Side-chain swaps in a minibinder for a bacterial nucleotidyltransferase domain protein

The target is a bacterial polymerase beta nucleotidyltransferase domain-containing protein.

Target sequence: MPCKALGIFIMNTLFIDSNIQKEINQALSNKAKFVYLFGSALTPYFNENSDLDVGVYLHRKLDFRQKLQLKFDLEDRLNLPYEIDLVLLDSADPIIAMQILANGKLIYCSDLLTHLNYKIRMLSIYLDFKKDRKIIEDAIGKGSVYA

Starting binder sequence: RADAVEEFLEEFEEDEEEEDFNFPEEFLEFLDNVLDALIENPDKDEFAERLLRAAKKFVRIFEDLDEDSDEEDLEEFRELFVELLEVFEEEEKQ

Predicted starting complex, target first:
């Protein structure tokens, strides 16, 4: 069952050609469970010198070489003027993942439950990290944290 | 009409009569929207923890539901949904 967020998707402002979005979706549809655009592509400052920031959650984990190969394959296939900056969401830093989830735009989703579980997991990790940070900040204020 | 929760629950009961073991996609969309709201404003610690716990249970039960699931499983699912809506309504009124 594909994810359905058409109303939300339309309300997020697009500063990239809709044909480019469709091409990204077609290129990733059999490799990704969901895809986000983020960064300058969602701002009015997007231009020909901007990188295209793409967050992807793939069916399979990739190592560094495989990620570079995917990046190059996408750039060649899409024939875009922009360099693609690719973030693998399955291994991303939770802080970065939360920023992408909060500020990015979902442009493709083929697995609603994986997407929901990812949001739940990233939010849970973020709230735990925030609680641990408060404990450290309180302890630093008292001058008592030494490991 | 004044109580969107009761109207949504009535639609949920009608879907059960169709003999398909399906939860309304509208509920999954509602949950997705609620998670987005939490992600955009994660500073609501107690609300976020309650809602996240409920959402986590909901998704696990939904993944395990099939046509062999009994009425007790479906009732538990229904109760979690009602709890989720009540928590969300309390937050909106605050």
């Amino acid at each position: 069952m594909p994810c359905k967020a058409l109303g939300i998707f339309i309300m997020n402002t697009l500063f990239i050609d809709s044909n480019i979005q469709k091409e990204i979706n077609q290129a990733l549809s059999n490799k990704a469970k969901f895809v986000y655009l983020f960064g300058s592509a969602l701002t009015p400052y997007f231009n020909e010198n901007s990188d295209l920031d793409v967050g992807v959650y793939l069916h399979r984990k990739l190592d560094f070489r495989q990620k570079l190969q995917l990046k190059f394959d996408l750039e060649d296939r899409l024939n875009l003027p922009y360099e693609i900056d690719l973030v693998l969401l399955d291994s991303a830093d939770p802080i970065i993942a939360m920023q992408i989830l909060a500020n990015g735009k979902l442009i493709y989703c083929s697995d609603l439950l994986t997407h929901l579980n990812y949001k739940i997991r990233m939010l849970s990790i973020y709230l735990d990290f925030k609680k641990d940070r408060k404990i450290i900040e309180d302890a630093i204020g008292k001058g008592s944290v030494y490991a | 009409r004044a109580d969107a929760v009761e109207e949504f629950l009535e639609e949920f009961e009608e879907d059960e009569e169709e003999e398909d073991f399906n939860f309304p996609e509208e509920f999954l969309e509602f949950l997705d929207n609620v998670l987005d709201a939490l992600i955009e404003n994660p500073d609501k610690d107690e609300f976020a923890e309650r809602l996240l716990r409920a959402a986590k249970k909901f998704v696990r039960i939904f993944e395990d539901l099939d046509e062999d699931s009994d009425e007790e499983d479906l009732e538990e699912f229904r109760e979690l949904f009602v709890e989720l809506l009540e928590v969300f309504e309390e937050e909106e009124k605050q």

All structures and binding effects described here come from computation, and none has been measured.

The first variant puts arginine in place of the binder's Glu49 and glutamate in place of its Asp66, and it ranks worse than the starting design. On helix 3, Glu49 only grazes target Lys131, whereas arginine forms a salt bridge with target Asp128, lies against target Leu127 and hydrogen-bonds to its backbone. Glu66, in a loop, brushes target Leu113. These added contacts do not explain the decline, and neither swap is kept.

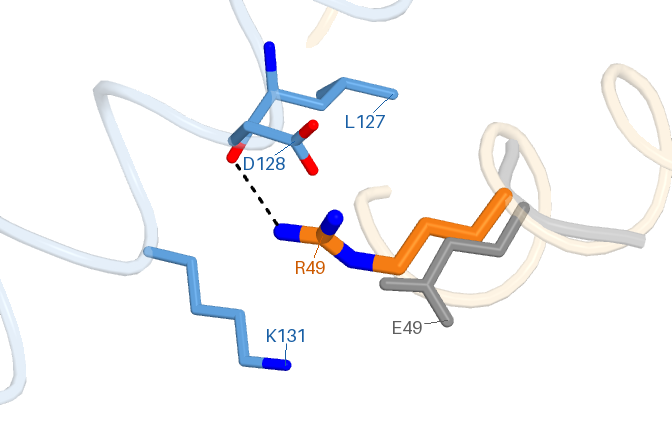
Arginine (orange) in place of binder Glu49 (gray), with target Leu127, Asp128 and Lys131 in blue. Dashes in these pictures mark polar contacts in a single prediction; some don't hold up in repeat predictions, and the text doesn't count them.

With isoleucine in place of Glu25 and valine in place of Glu63, the binder is predicted to bind worse than the starting design. Position 25 has no lasting contact either way, but Glu63 on helix 3 hydrogen-bonds to target Asn117, which valine's hydrocarbon side chain cannot do. That loss is a plausible cause, though the swaps are not tested separately. Both are dropped.

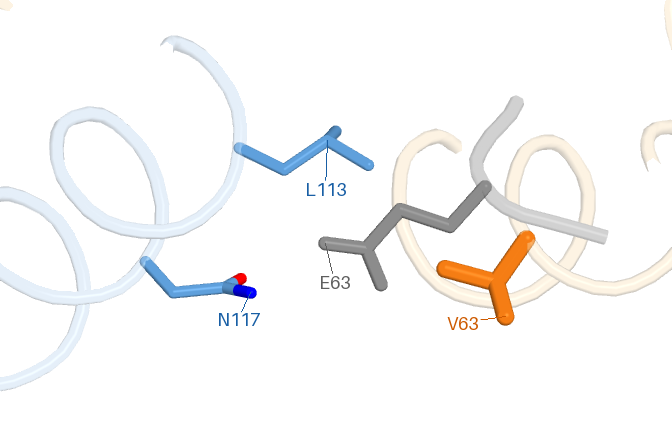
Valine in place of binder Glu63, with target Leu113 and Asn117.

Alanine in place of Lys56 and tyrosine in place of Phe62, both on the binder's helix 3, leave the ranking about the same. Alanine gives up most of lysine's contact with target Ile120, while tyrosine rests on target Leu113 as phenylalanine does. The starting design remains the best design so far.

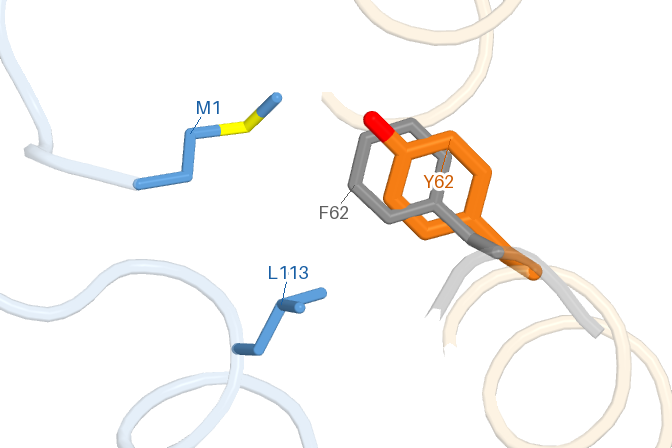
Tyrosine in place of binder Phe62, with target Met1 and Leu113.

Lysine in place of Glu86, on the binder's helix 4, scores about level with the starting design. Neither side chain stays in touch with the target, which probably explains why reversing the charge matters so little. The swap is not kept.

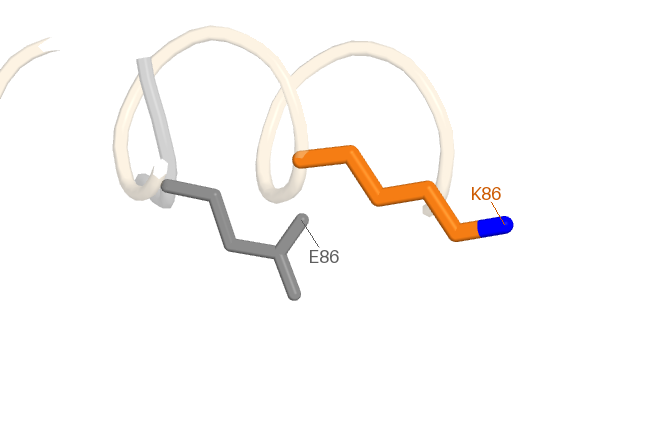
Lysine in place of binder Glu86, with no target residue close enough to draw.

Next the binder takes asparagine in place of Leu52 and alanine in place of Leu80, and the modelled interaction gets stronger. Leu52 on helix 3 lies against target Ile120, Leu123 and Ser124. Asparagine, similar in size but polar, still meets Ile120 and Leu123 and adds a hydrogen bond to the backbone of Ile120. Elsewhere, binder Asp32 gains hydrogen bonds to target His115 and Lys119, and binder Glu40 reaches target Ala102. Position 80 on helix 4 has no stable target contact, but its contribution cannot be separated out. Both swaps enter the best design so far.

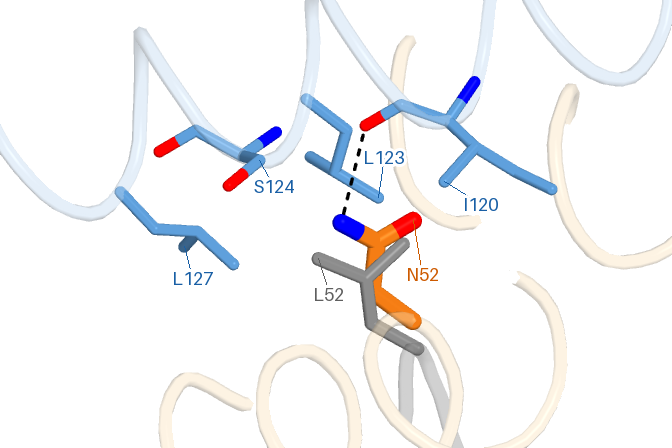
Asparagine in place of binder Leu52, with target Ile120, Leu123, Ser124 and Leu127.

A variant with leucine in place of Ala48 and tyrosine in place of Glu49 scores far below the best design so far. Beforehand, binder Ala48 sits against target Leu127 and binder Glu49 forms a salt bridge with target Lys131. Afterwards, the binder cannot be placed reliably on the target. Extra bulk may crowd this end of helix 3, and either swap could be responsible. Both are discarded.

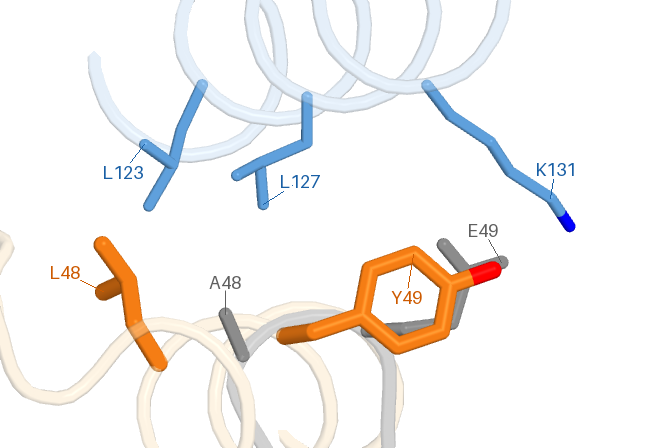
Leucine in place of binder Ala48 and tyrosine in place of binder Glu49, with target Leu123, Leu127 and Lys131.

With alanine in place of Leu38 on helix 2, the binder is predicted to bind better. Leucine presses on target Leu123, which alanine hardly reaches. However, binder Leu31 now meets target Leu116, and binder Asp32 and Leu35 settle against target Lys119. Trimming one side chain may let the rest of the helix seat more snugly. Ala38 is carried forward.

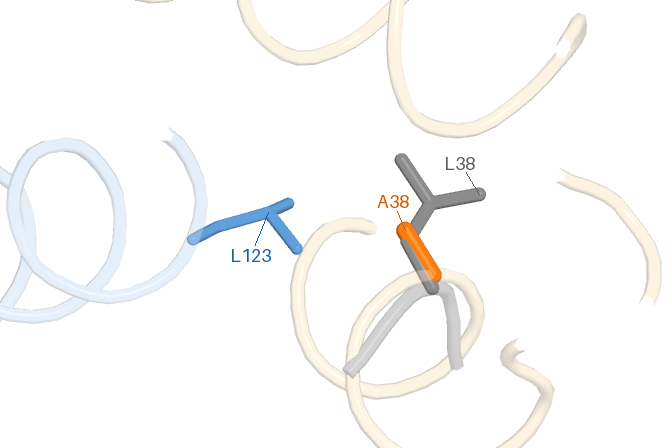
Alanine in place of binder Leu38, with target Leu123.

Leucine in place of binder Asp36 makes the modelled interaction weaker. The aspartate on helix 2 forms a salt bridge with target Lys119, while leucine only skims that lysine and target Leu101 and Ala102. Such glancing hydrophobic contact apparently cannot repay the loss of a charge pair, so Asp36 stays.

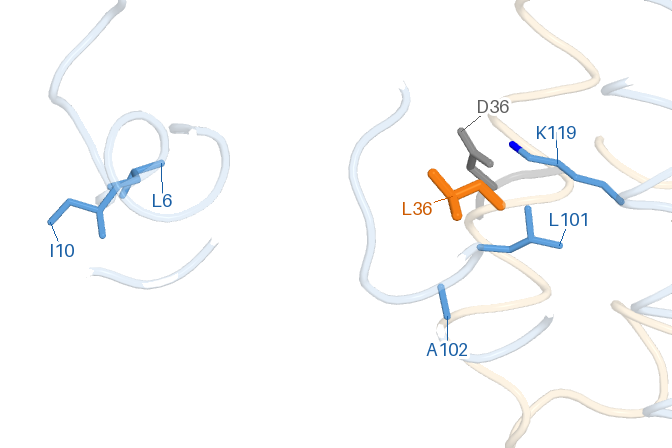
Leucine in place of binder Asp36, with target Leu101, Ala102 and Lys119 among the residues drawn.

Proline in place of binder Ala48 ranks better than the best design so far. Alanine rests on target Leu127, whereas proline only lightly touches it and target Leu123. Binder Glu49 trades its salt bridge with target Lys131 for contact with Leu127, and binder Glu25 leaves target Met1. The contacts offer no clear reason for the gain. Proline restricts the backbone and is often tolerated early in a helix, so it may favor a useful shape for helix 3. Pro48 is kept.

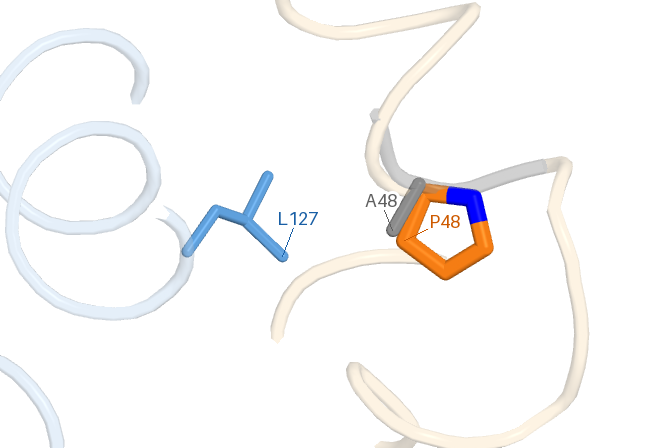
Proline in place of binder Ala48, with target Leu127.

With lysine in place of Ala55, the binder is predicted to bind far worse. The alanine on helix 3 sits against target Ile120, and the variant yields no trustworthy bound arrangement. A long, charged side chain probably fits poorly where a methyl group meets a hydrophobic surface. The swap is dropped.

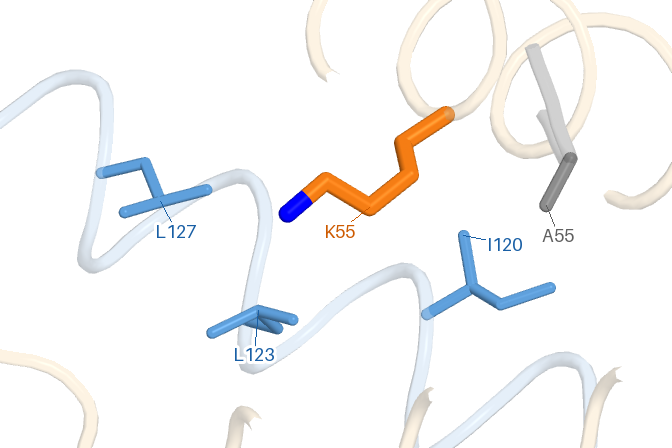
Lysine in place of binder Ala55, with target Ile120, Leu123 and Leu127.

Leucine in place of the same Ala55 scores far below the best design so far. It keeps contact with target Ile120 and adds Leu123, but the interface rearranges. Binder Asn52 reaches target Leu127 and Asp128, while binder Asp32 loses its contact with target Leu112 and hydrogen bonds to target His115 and Lys119. Since both a charged and a hydrophobic replacement fare badly, size is the likely problem. Ala55 stays.

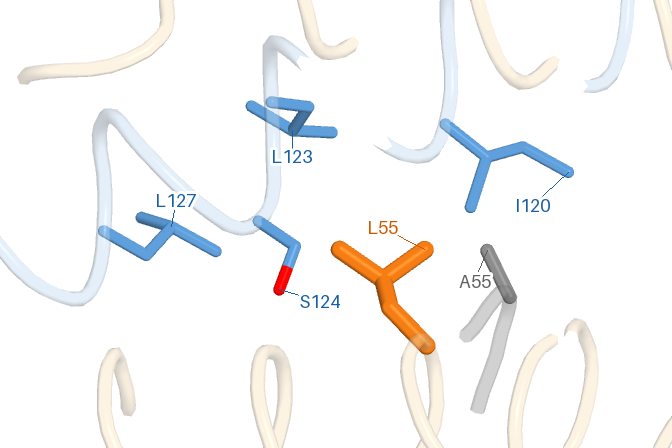
Leucine in place of binder Ala55, with the old binder laid onto the new pose beside target Ile120, Leu123, Ser124 and Leu127.

The next variant has leucine in place of binder Pro42 and glutamate in place of binder Lys56, and it ranks far worse. Pro42, in the loop between helices 2 and 3, lies against target Met98 and Tyr126, and Lys56 against target Ile120. The variant's placement is too uncertain to assign new contacts. A loosened loop or the reversed charge could be responsible, and neither swap is kept.

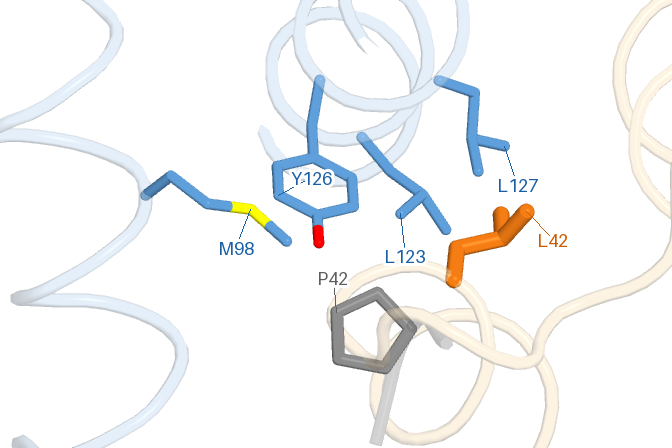
Leucine in place of binder Pro42, with the variant laid onto the earlier design's pose beside target Met98, Leu123, Tyr126 and Leu127.

Arginine in place of binder Glu49, this time alone, makes no appreciable difference to the ranking. Both side chains lean on target Leu127, presumably through their hydrocarbon portions, so charge seems unimportant here. Because the surrounding design has changed, this does not settle which swap hurts the first variant. Glu49 is retained.

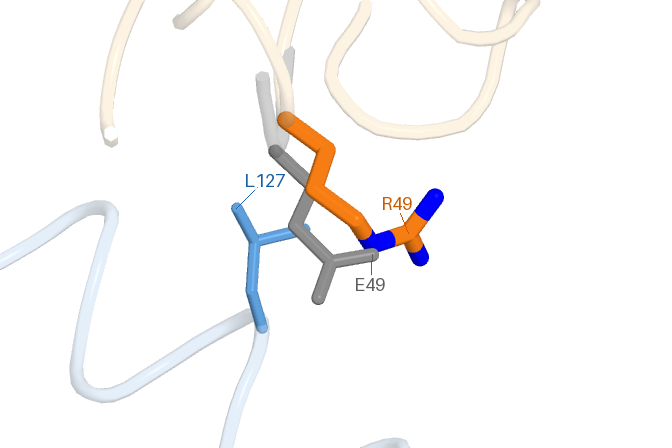
Arginine in place of binder Glu49, with target Leu127.

When phenylalanine stands in place of binder Leu31 on helix 2, the modelled interaction gets weaker. Both residues touch target Leu116, but other contacts shift. Binder Lys56 gains a hydrogen bond to target Ser124, while binder Asp32 comes away from target Leu112 and Leu116, and binder Glu40 from target Ala102. The larger ring may nudge helix 2 out of its seat, and Leu31 stays.

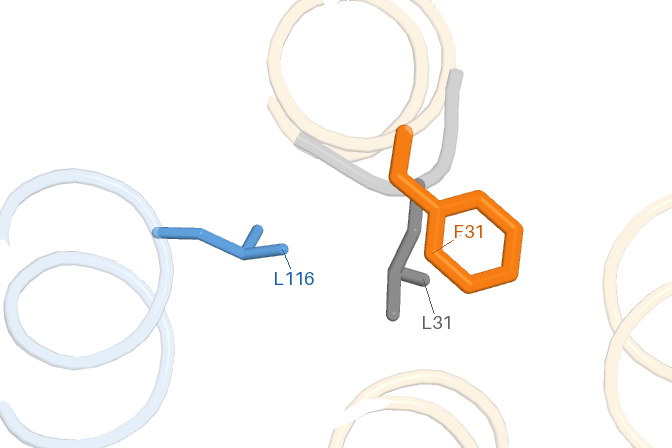
Phenylalanine in place of binder Leu31, with target Leu116.

A binder with tryptophan in place of both Leu35 and Asp36 is predicted to bind far worse. Leu35 nestles among target Leu116, Lys119 and Ile120, and binder Asp36 pairs with that lysine. No dependable complex emerges for the variant. The large rings may overfill the middle of the interface, and the negative charge is gone too, but these effects cannot be told apart. Both swaps are discarded.

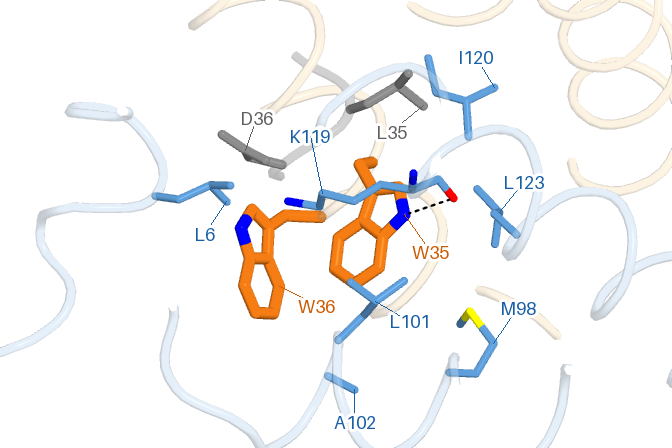
Tryptophan in place of binder Leu35 and Asp36, with target residues including Met98, Lys119, Ile120 and Leu123.

Glycine in place of Glu19, in a binder loop, scores about even with the best design so far. Neither residue holds a contact with the target, and any added flexibility appears to matter little. The swap is not adopted.

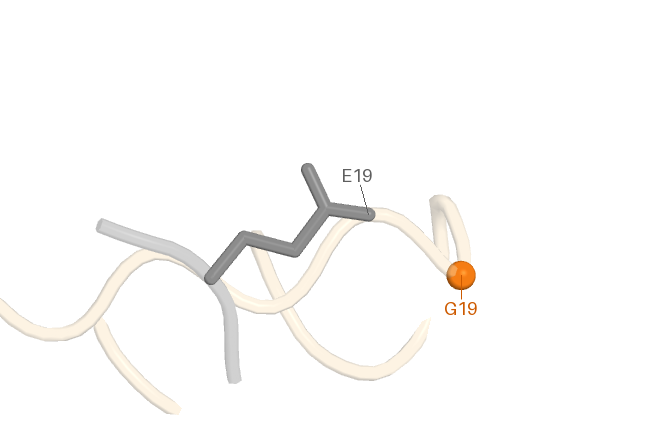
Glycine in place of binder Glu19, with the old binder laid onto the new pose and no target residue close enough to draw.

The best design overall ranks far better than the starting one. It carries alanine in place of Leu38, proline in place of Ala48, asparagine in place of Leu52 and alanine in place of Leu80.

Final binder sequence: RADAVEEFLEEFEEDEEEEDFNFPEEFLEFLDNVLDAAIENPDKDEFPERLNRAAKKFVRIFEDLDEDSDEEDLEEFREAFVELLEVFEEEEKQ

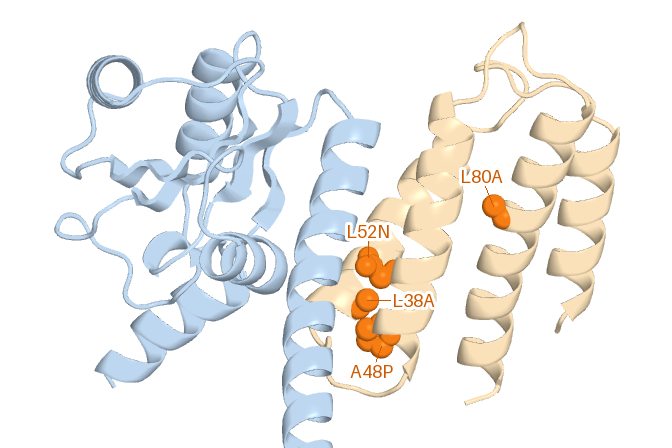
The whole final complex, with the target pale blue, the binder pale orange and the side chains that differ from the start as orange spheres.

Against this target, the predictions favor a binder whose helices 2 and 3 lay mostly modest hydrophobic side chains along a helical surface. Binder Leu28, Leu31, Leu35, Val59 and Phe62 together cover target Leu112, Leu113, Leu116 and Ile120. Binder Ile39 and Pro42 extend that cover toward target Met98, Leu101, Leu123 and Tyr126.

Around this patch, the predictions favor matched polar groups. Acidic side chains at binder positions 32 and 36 pair with target Lys119, and binder Asp43 pairs with target Lys130. Binder Glu63 hydrogen-bonds to target Asn117, while binder Asn52, introduced together with Ala80, bonds to the target's Ile120 backbone and Ser124.

Where the chains come close, the predictions favor compact binder residues, with alanine at 38 and 55 and proline at 48. They argue against enlarging position 55, putting an aromatic ring at 31 or trading the charge at 36 for a hydrophobic side chain. Paired swaps suggest, less certainly, avoiding extra bulk at 35 and 48 and leaving Pro42 and Glu63 alone. A new local contact appears to be worth little if it unseats the rest of the modelled interface.